Designing a minibinder for a NUDIX domain-containing protein from Eubacteriales

Target sequence: MKNNDVSINTVHGIFTYRAAALIINDDKLLVARHKNNPCYYAVGGAVKINETSEEAVVREVLEETGASMEIDRLVFVQERFFKYSGENHHEIVFFYFMKYRTDVNILENSYTDQGENETLHWLPISNLKQFNIVPDFLKYNLAGNLNDVKHIITKE

Starting minibinder: MKFDEKDEEELKRAARLYYEAAKERGIKFDEEDLIRVLLNRARGYAKNGEEEALKEAIEQVKREQ

Backbone model:
Amino acid sequence: MKNNDVSINTVHGIFTYRAAALIINDDKLLVARHKNNPCYYAVGGAVKINETSEEAVVREVLEETGASMEIDRLVFVQERFFKYSGENHHEIVFFYFMKYRTDVNILENSYTDQGENETLHWLPISNLKQFNIVPDFLKYNLAGNLNDVKHIITKE
Amino acid sequence: MKFDEKDEEELKRAARLYYEAAKERGIKFDEEDLIRVLLNRARGYAKNGEEEALKEAIEQVKREQ
């Protein structure tokens, strides 16, 4: 398997370029959870070399849900800085609303392409603050006016 | 739970039709990646006895056509 993710290890830390999907149906947000991690996160992953973030988010949605979905629009661009396992992480994340189709039925607790190790869950948007969702800004920013792209900078 | 070689071949055929339908909608992805993803999910459900999830995964592939 060739790893061509835009993810660069340096002596100063790790840079990763990511795309994430905001998938909403019946006022619930689709999120994933790895069995060994207490947090929920949007469907998504690293952008590949020579891949646009739009291509990446469509591919990641396919990989993690089995469904093909069209992009509605870009809504957030996040600069994210955090420390994990002794490493400084610097991420750029593009967040896209996706068009959810009525003929798609993604079940609660269904698997991603990682099988039983990573499951999908529907969280009510009105109650996101009660869940350990990363990045944290998603808890507060999905109810408002999302017609313009918002630039978000977080240092965790 | 049963998901044998015959079932896998049937899913691969359905996945190829899915790919062609998605391509007509202008949604770009690799056909072999699609097949791998759908098979891996189905195998996982079968291994763990997730009958409803396996059935829905197969039906979803057909609905994408």
């Amino acid at each position: 398997m060739k790893n061509n993710d835009v993810s660069i290890n340096t002596v100063h830390g790790i840079f990763t370029y990511r795309a994430a999907a905001l998938i909403i149906n019946d006022d619930k947000l689709l999120v994933a959870r790895h069995k060994n991690n207490p947090c929920y996160y949007a469907v998504g992953g690293a952008v590949k070399i020579n891949e646009t973030s739009e291509e990446a988010v469509v591919r990641e949605v396919l990989e993690e849900t089995g469904a093909s979905m069209e992009i509605d629009r870009l809504v957030f661009v996040q600069e994210r800085f955090f420390k994990y396992s002794g490493e400084n992480h610097h991420e750029i994340v593009f967040f896209y609303f996706m068009k959810y189709r009525t003929d798609v039925n993604i079940l609660e607790n269904s698997y991603t392409d990682q099988g039983e190790n990573e499951t999908l869950h529907w969280l009510p948007i009105s109650n996101l603050k009660q869940f350990n969702i990363v990045p944290d800004f998603l808890k507060y920013n999905l109810a408002g006016n999302l017609n313009d792209v918002k630039h978000i900078i977080t240092k965790e | 739970m049963k998901f044998d070689e015959k079932d896998e071949e049937e899913l691969k055929r359905a996945a190829r039709l899915y790919y062609e339908a998605a391509k007509e909608r202008g949604i770009k992805f690799d056909e072999e990646d699609l097949i791998r993803v759908l098979l891996n999910r189905a195998r996982g459900y079968a291994k763990n006895g997730e009958e409803e999830a396996l059935k829905e995964a197969i039906e979803q592939v057909k609905r994408e056509q």

Every structure and every effect on binding described here is a computational prediction, not a measurement.

The starting design is the first template, the best design so far, on which mutations are made. In its second helix, Arg41 hydrogen-bonds to the backbone of target Thr65 and Tyr111 and rests against Thr112. What does Arg41→Trp do?

Prediction: Computed binding goes down sharply, and the binder can no longer be placed reliably. Tryptophan's rigid ring probably cannot reproduce arginine's reach and its several hydrogen-bond donors.

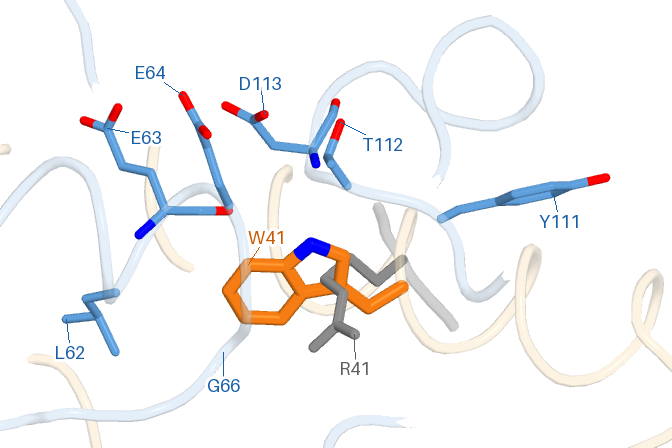
Arg41→Trp near target Tyr111 and Thr112, with the old side chain gray, the new one orange and target residues blue. Only one of the repeated predictions is pictured each time, with dashes for its possible hydrogen bonds; the text counts only contacts that most of the models share.

Binder Tyr45, on the same helix, lies against target Ser110 and Tyr111 and bonds to the latter's backbone, while Glu50, in the following loop, grazes Tyr111. How does Tyr45→Lys/Glu50→Gln fare?

Prediction: It ranks far worse, with no dependable binding mode. Losing the aromatic ring is a plausible cause, but the two mutations cannot be separated.

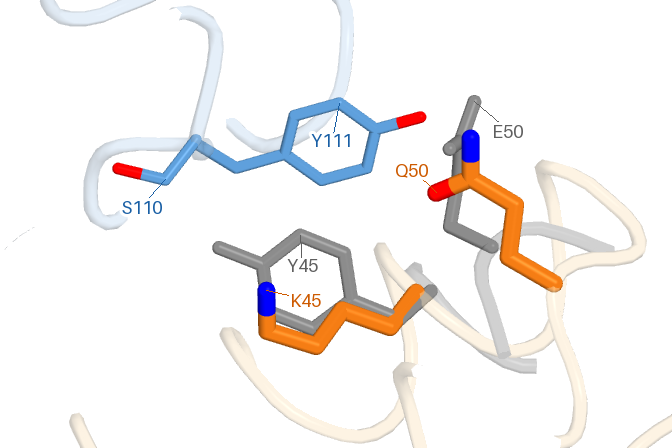
Tyr45→Lys/Glu50→Gln beside target Ser110 and Tyr111.

Also in the second helix, Gly44 just reaches target Tyr111, and Lys47 just reaches target Glu116. What follows from Gly44→Gln/Lys47→Pro?

Prediction: The modelled interface deteriorates severely, leaving the binder's position uncertain. Proline may disrupt the helix, glutamine may crowd the target, or both.

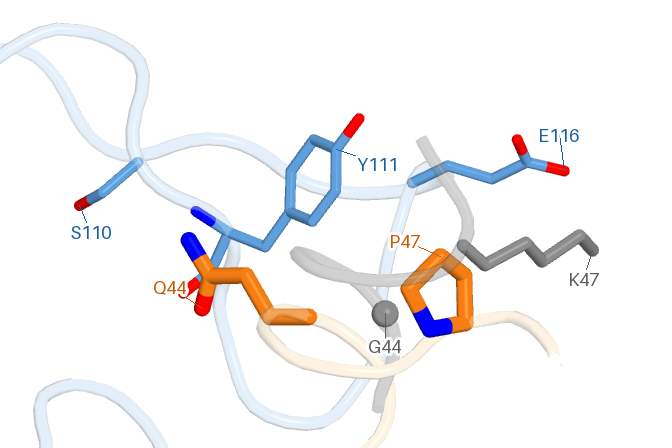
Gly44→Gln/Lys47→Pro with target Ser110, Tyr111 and Glu116.

Arg25, in the first helix, hydrogen-bonds to target Ser68 near the like-charged Arg101. Binder Val37 sits against target Glu63 and Asp113, and binder Glu50 skims Tyr111. What about Arg25→Leu/Val37→Ser/Glu50→Ile?

Prediction: This ranks far worse and yields no trustworthy complex. Leucine cannot keep the hydrogen bond and serine offers less nonpolar surface, but no single mutation can be blamed.

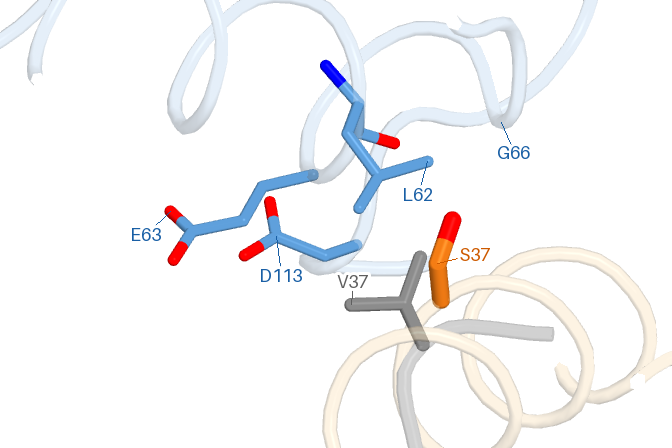
Val37→Ser among target Leu62, Glu63, Gly66 and Asp113.

Binder Glu50 has only that faint contact with target Tyr111. What happens with Glu50→Met alone?

Prediction: Computed binding drops steeply, and no settled arrangement emerges. The contacts do not explain this. Since the earlier Glu50 variants also lost the negative charge, this position could have contributed to their results.

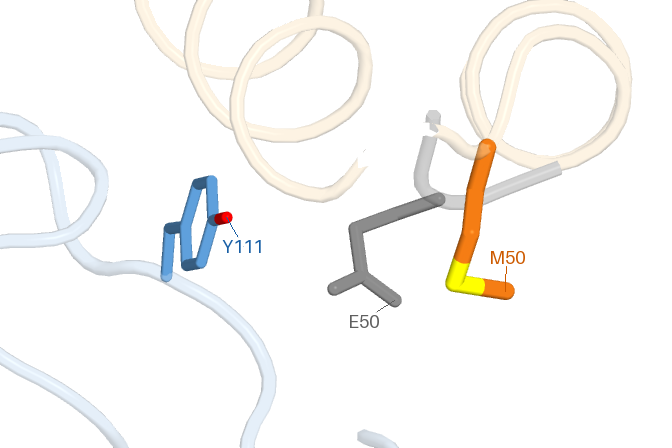
Glu50→Met next to target Tyr111.

Binder Gly44, lightly brushing target Tyr111, has no side chain. How does Gly44→Arg turn out?

Prediction: The design ranks far worse, without a reliable placement. The helix may approach the target too closely here to leave room for a long side chain.

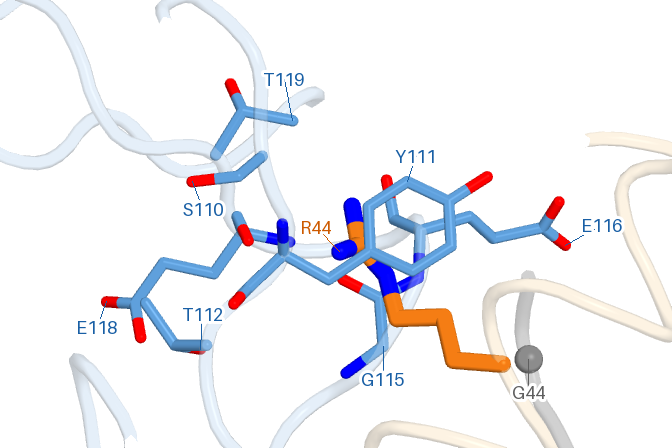
Gly44→Arg with target Ser110, Tyr111, Thr112 and Glu116.

In the third helix, Glu56 hydrogen-bonds to target Asn105 and leans on both Asn105 and Leu107. What does Glu56→Gln bring?

Prediction: Computed binding goes up, and this becomes the template. Gln56 keeps the hydrogen bond but not the packing, while binder Asp33 settles against target Glu63. A neutral amide may suit a surface with acidic residues nearby, though the contacts give no clear reason.

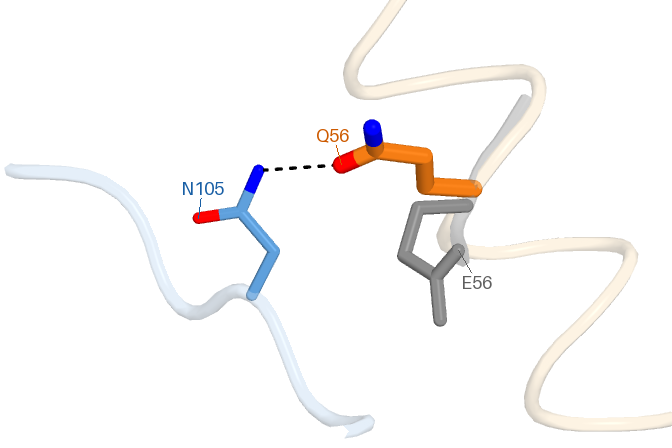
Glu56→Gln beside target Asn105.

One turn along, Gln60 now makes only glancing contact with target Gly66, Ala67, Asp103 and Val104. What is the effect of Gln60→Phe?

Prediction: The modelled interface improves greatly, and the mutation is kept. Phe60 nestles against target Ala67, Arg101, Asp103 and Val104, probably covering nonpolar surface that glutamine left loosely filled. Binder Arg41 also gains contacts with target Ser110 and the Tyr111 backbone, although binder Arg63 loses its bond to the Asp103 backbone.

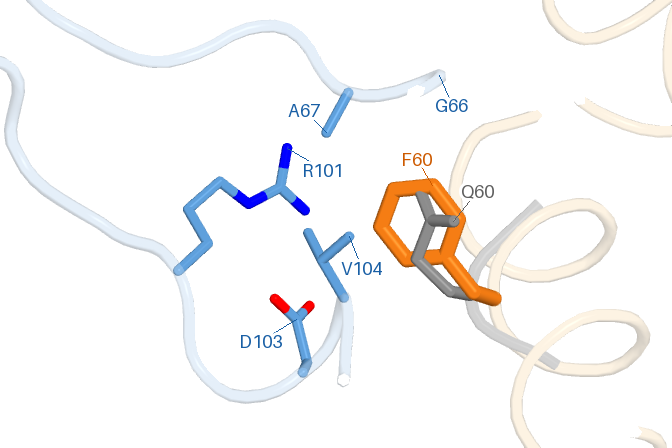
Gln60→Phe with target Gly66, Ala67, Arg101, Asp103 and Val104.

Near the end of that helix, Glu64 forms a salt bridge with target Arg101 but also lies close to the like-charged Asp103. How does Glu64→Asn compare?

Prediction: It ranks far worse, and the binder finds no convincing position. Shorter, uncharged asparagine cannot form the salt bridge, which seems to outweigh any repulsion from Asp103.

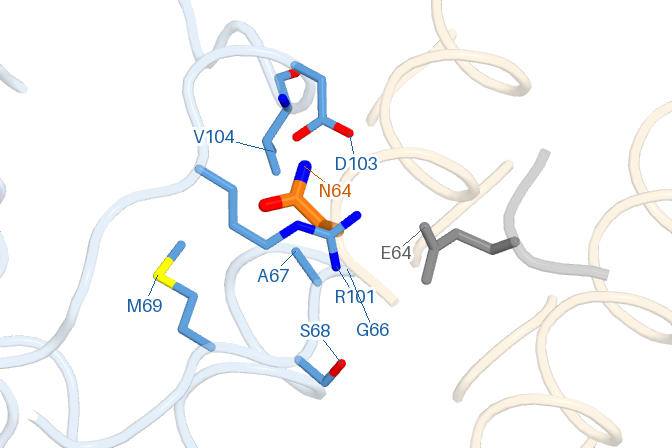
Glu64→Asn near target Ser68, Arg101 and Asp103.

Binder Gly44 still sits at the edge of target Tyr111. What comes of Gly44→Ile?

Prediction: Computed binding falls a long way, again with no dependable complex. Polar, charged and nonpolar replacements have all fared badly, which suggests a lack of space, or perhaps a backbone that needs glycine.

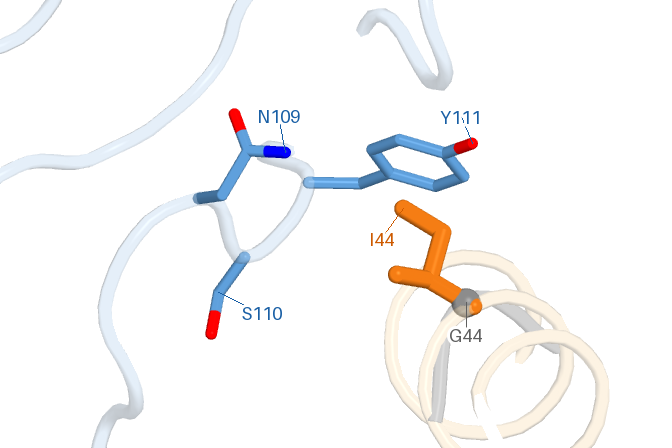
Gly44→Ile with target Asn109, Ser110 and Tyr111.

Ala22, in the first helix, has no lasting target contact, while Phe29, in the loop after it, rests on target Leu62. Where does Ala22→Leu/Phe29→Val lead?

Prediction: The pair ranks better and joins the template. Leu22 now reaches target Leu62, and Val29 touches both Leu62 and Glu63. Binder Leu34 loses its Leu62 contact, and Arg41 gives up its recent gains. One side chain growing as the other shrinks may fit the target leucine more snugly, but neither earns the credit alone.

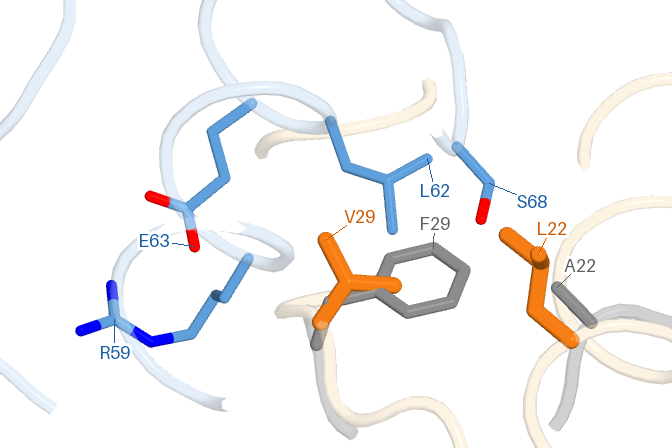
Ala22→Leu/Phe29→Val around target Arg59, Leu62 and Glu63.

Binder Lys28 skims target Glu55 and Arg59, binder Arg36 lies against target Asp113, and binder Phe60 covers target Ala67, Arg101, Asp103 and Val104. What results from Lys28→Glu/Arg36→His/Phe60→Leu?

Prediction: The modelled interface deteriorates badly. Glu28 only grazes Arg59, His36 still meets Asp113, and Leu60 retains just Val104. The shrunken contact at position 60 is a likely contributor, though the charge changes may matter too.

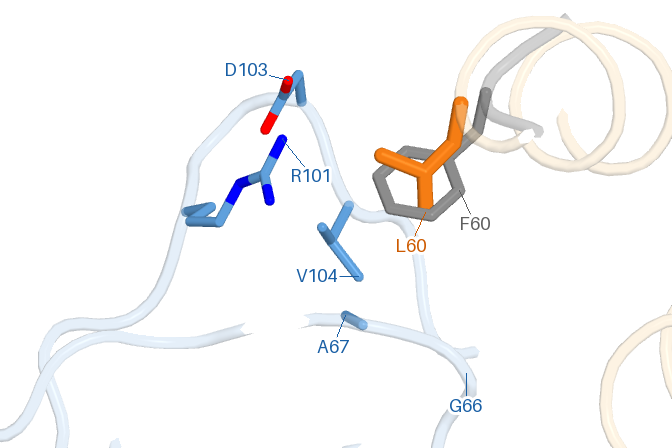
Phe60→Leu with target Ala67, Arg101, Asp103 and Val104.

Leu17, in the first helix, makes no steady contact with the target. Binder Val37 touches target Glu63, Glu64, Thr65, Thr112 and Asp113, and binder Ala53, in the third helix, touches target Leu107. What does Leu17→Gly/Val37→Ala/Ala53→Lys do?

Prediction: Computed binding goes up, and all three are carried forward. Gly17 stays out of contact, and Ala37 keeps Glu63 and Asp113. Lys53 stretches along Leu107 and Ser110 and hydrogen-bonds to the backbone of target Glu108. That added reach could explain the gain, but it is not tested separately.

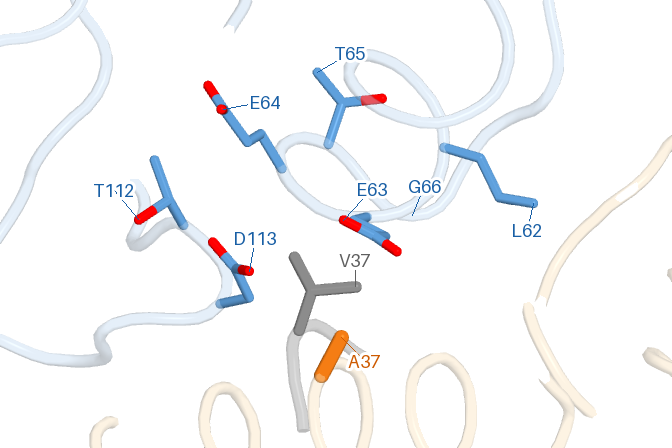
Val37→Ala among target Glu63, Thr65, Thr112 and Asp113.

Binder Gln56 by now only brushes target Asn105 and Leu107. What if Gln56→Glu restores the original residue?

Prediction: The ranking is about the same, so the template keeps glutamine. Glu56 has no steady contact, and binder Lys53 and Arg63 lose their bonds to the target backbone. The earlier advantage of glutamine apparently depended on its surroundings.

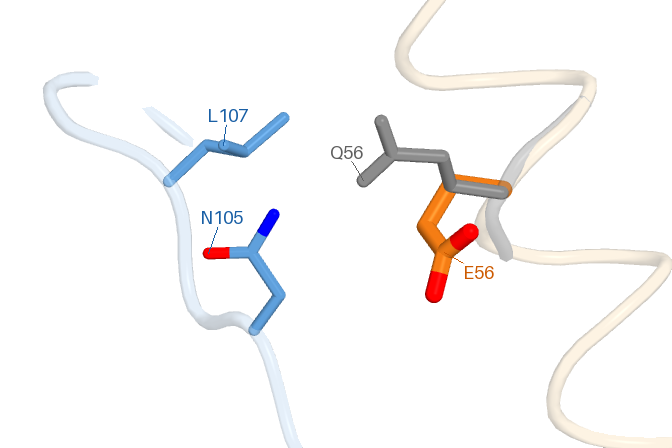
Gln56→Glu beside target Asn105 and Leu107.

Lys12, in the first helix, has no lasting contact with the target. What does the charge reversal Lys12→Glu do?

Prediction: Computed binding is essentially unchanged, and the template stands. Glu12 makes no contact either, so its charge probably lies too far from the target to matter.

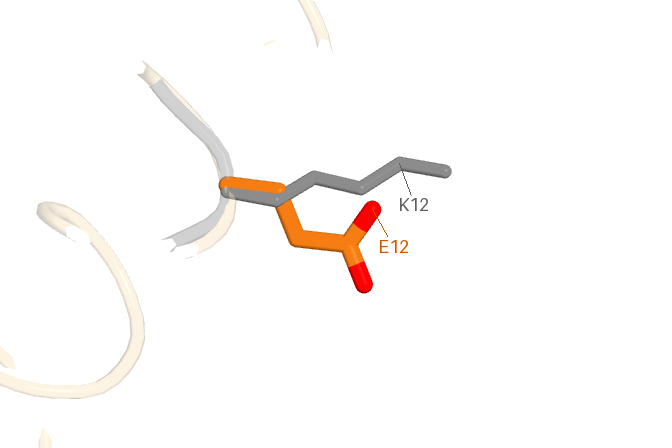
Lys12→Glu, with no target residue close enough to be drawn.

Binder Lys28 now lies against target Glu55 in a salt bridge, and binder Arg63 hydrogen-bonds to the backbone of target Asp103. How does Lys28→Trp/Arg63→Asn fare?

Prediction: It ranks worse. Neither new residue holds a steady contact. Both sites probably suit long, positive side chains, though their shares of the loss are unknown.

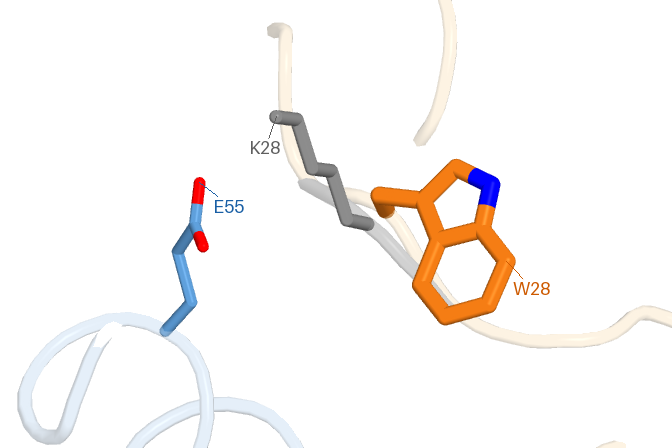
Lys28→Trp near target Glu55.

Tyr18, in the first helix, presses against target Leu62 and hydrogen-bonds to the backbone of target Gly66. What is the outcome of Tyr18→Asn?

Prediction: Computed binding goes down. Asn18 holds neither contact, and binder Arg41 and Tyr45 each lose an interaction, despite new contacts from the third helix to target Leu107. Asparagine is presumably too short to replace a ring that both covers leucine and carries a hydroxyl to the backbone.

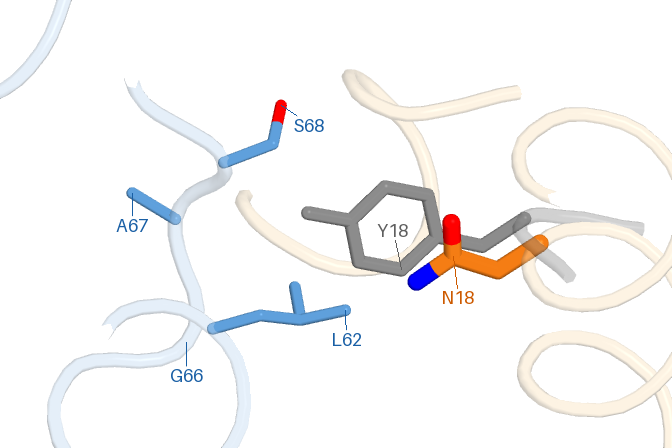
Tyr18→Asn with target Leu62, Gly66, Ala67 and Ser68.

Binder Arg63 bonds to the backbone of target Asp103, and its neighbor Glu64 pairs with target Arg101. What happens with Arg63→Lys/Glu64→Phe?

Prediction: The modelled interface deteriorates drastically, with no reliable placement. As with Glu64→Asn, removing the salt bridge is the likely cause, although Lys63 may contribute.

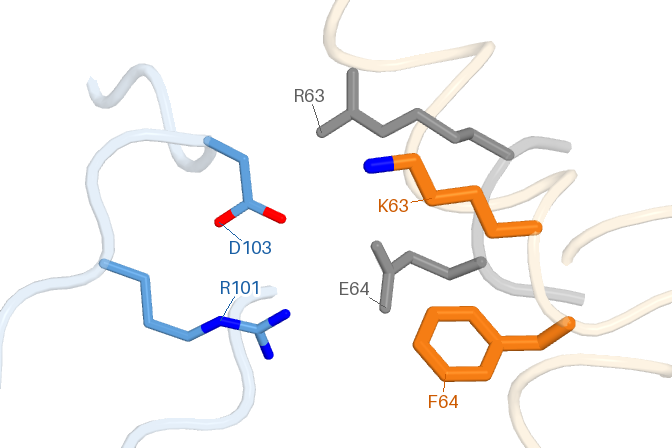
Arg63→Lys/Glu64→Phe beside target Arg101 and Asp103.

The best design carries Leu17→Gly/Ala22→Leu/Phe29→Val/Val37→Ala/Ala53→Lys/Glu56→Gln/Gln60→Phe. It ranks far better than the start, and its interface is predicted with confidence.

Final minibinder: MKFDEKDEEELKRAARGYYEALKERGIKVDEEDLIRALLNRARGYAKNGEEEKLKQAIEFVKREQ

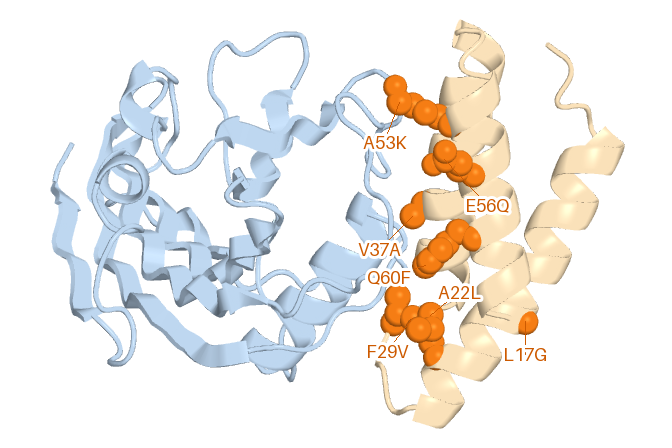
The final complex, with the target pale blue, the binder pale orange and side chains that differ from the start as orange spheres.

The predictions favor nonpolar cover at two places on this target. Target Leu62 takes a cluster of binder Tyr18, Leu22, Val29 and Leu34, with the tyrosine also bonding to the backbone. The patch around target Ala67 and Val104 suits an aromatic ring at binder position 60, the only single mutation to bring a large gain.

Along target Ser110 to Asp113, they favor binder Arg41 for backbone hydrogen bonding and glycine at position 44. At the target's Arg101, they favor an acidic partner at binder position 64. Binder Tyr45 and the long, positive side chains of Lys28, Lys53 and Arg63 also look useful, though they were changed only in combinations. Binder position 12 tolerates either charge, and position 56 takes glutamine or glutamate in the final setting.

The changes to avoid, by these predictions, are bulk at binder position 44, tryptophan at 41, a short side chain at 18 and loss of the negative charge at 64. Glu50 is also best retained, even though it scarcely meets the target.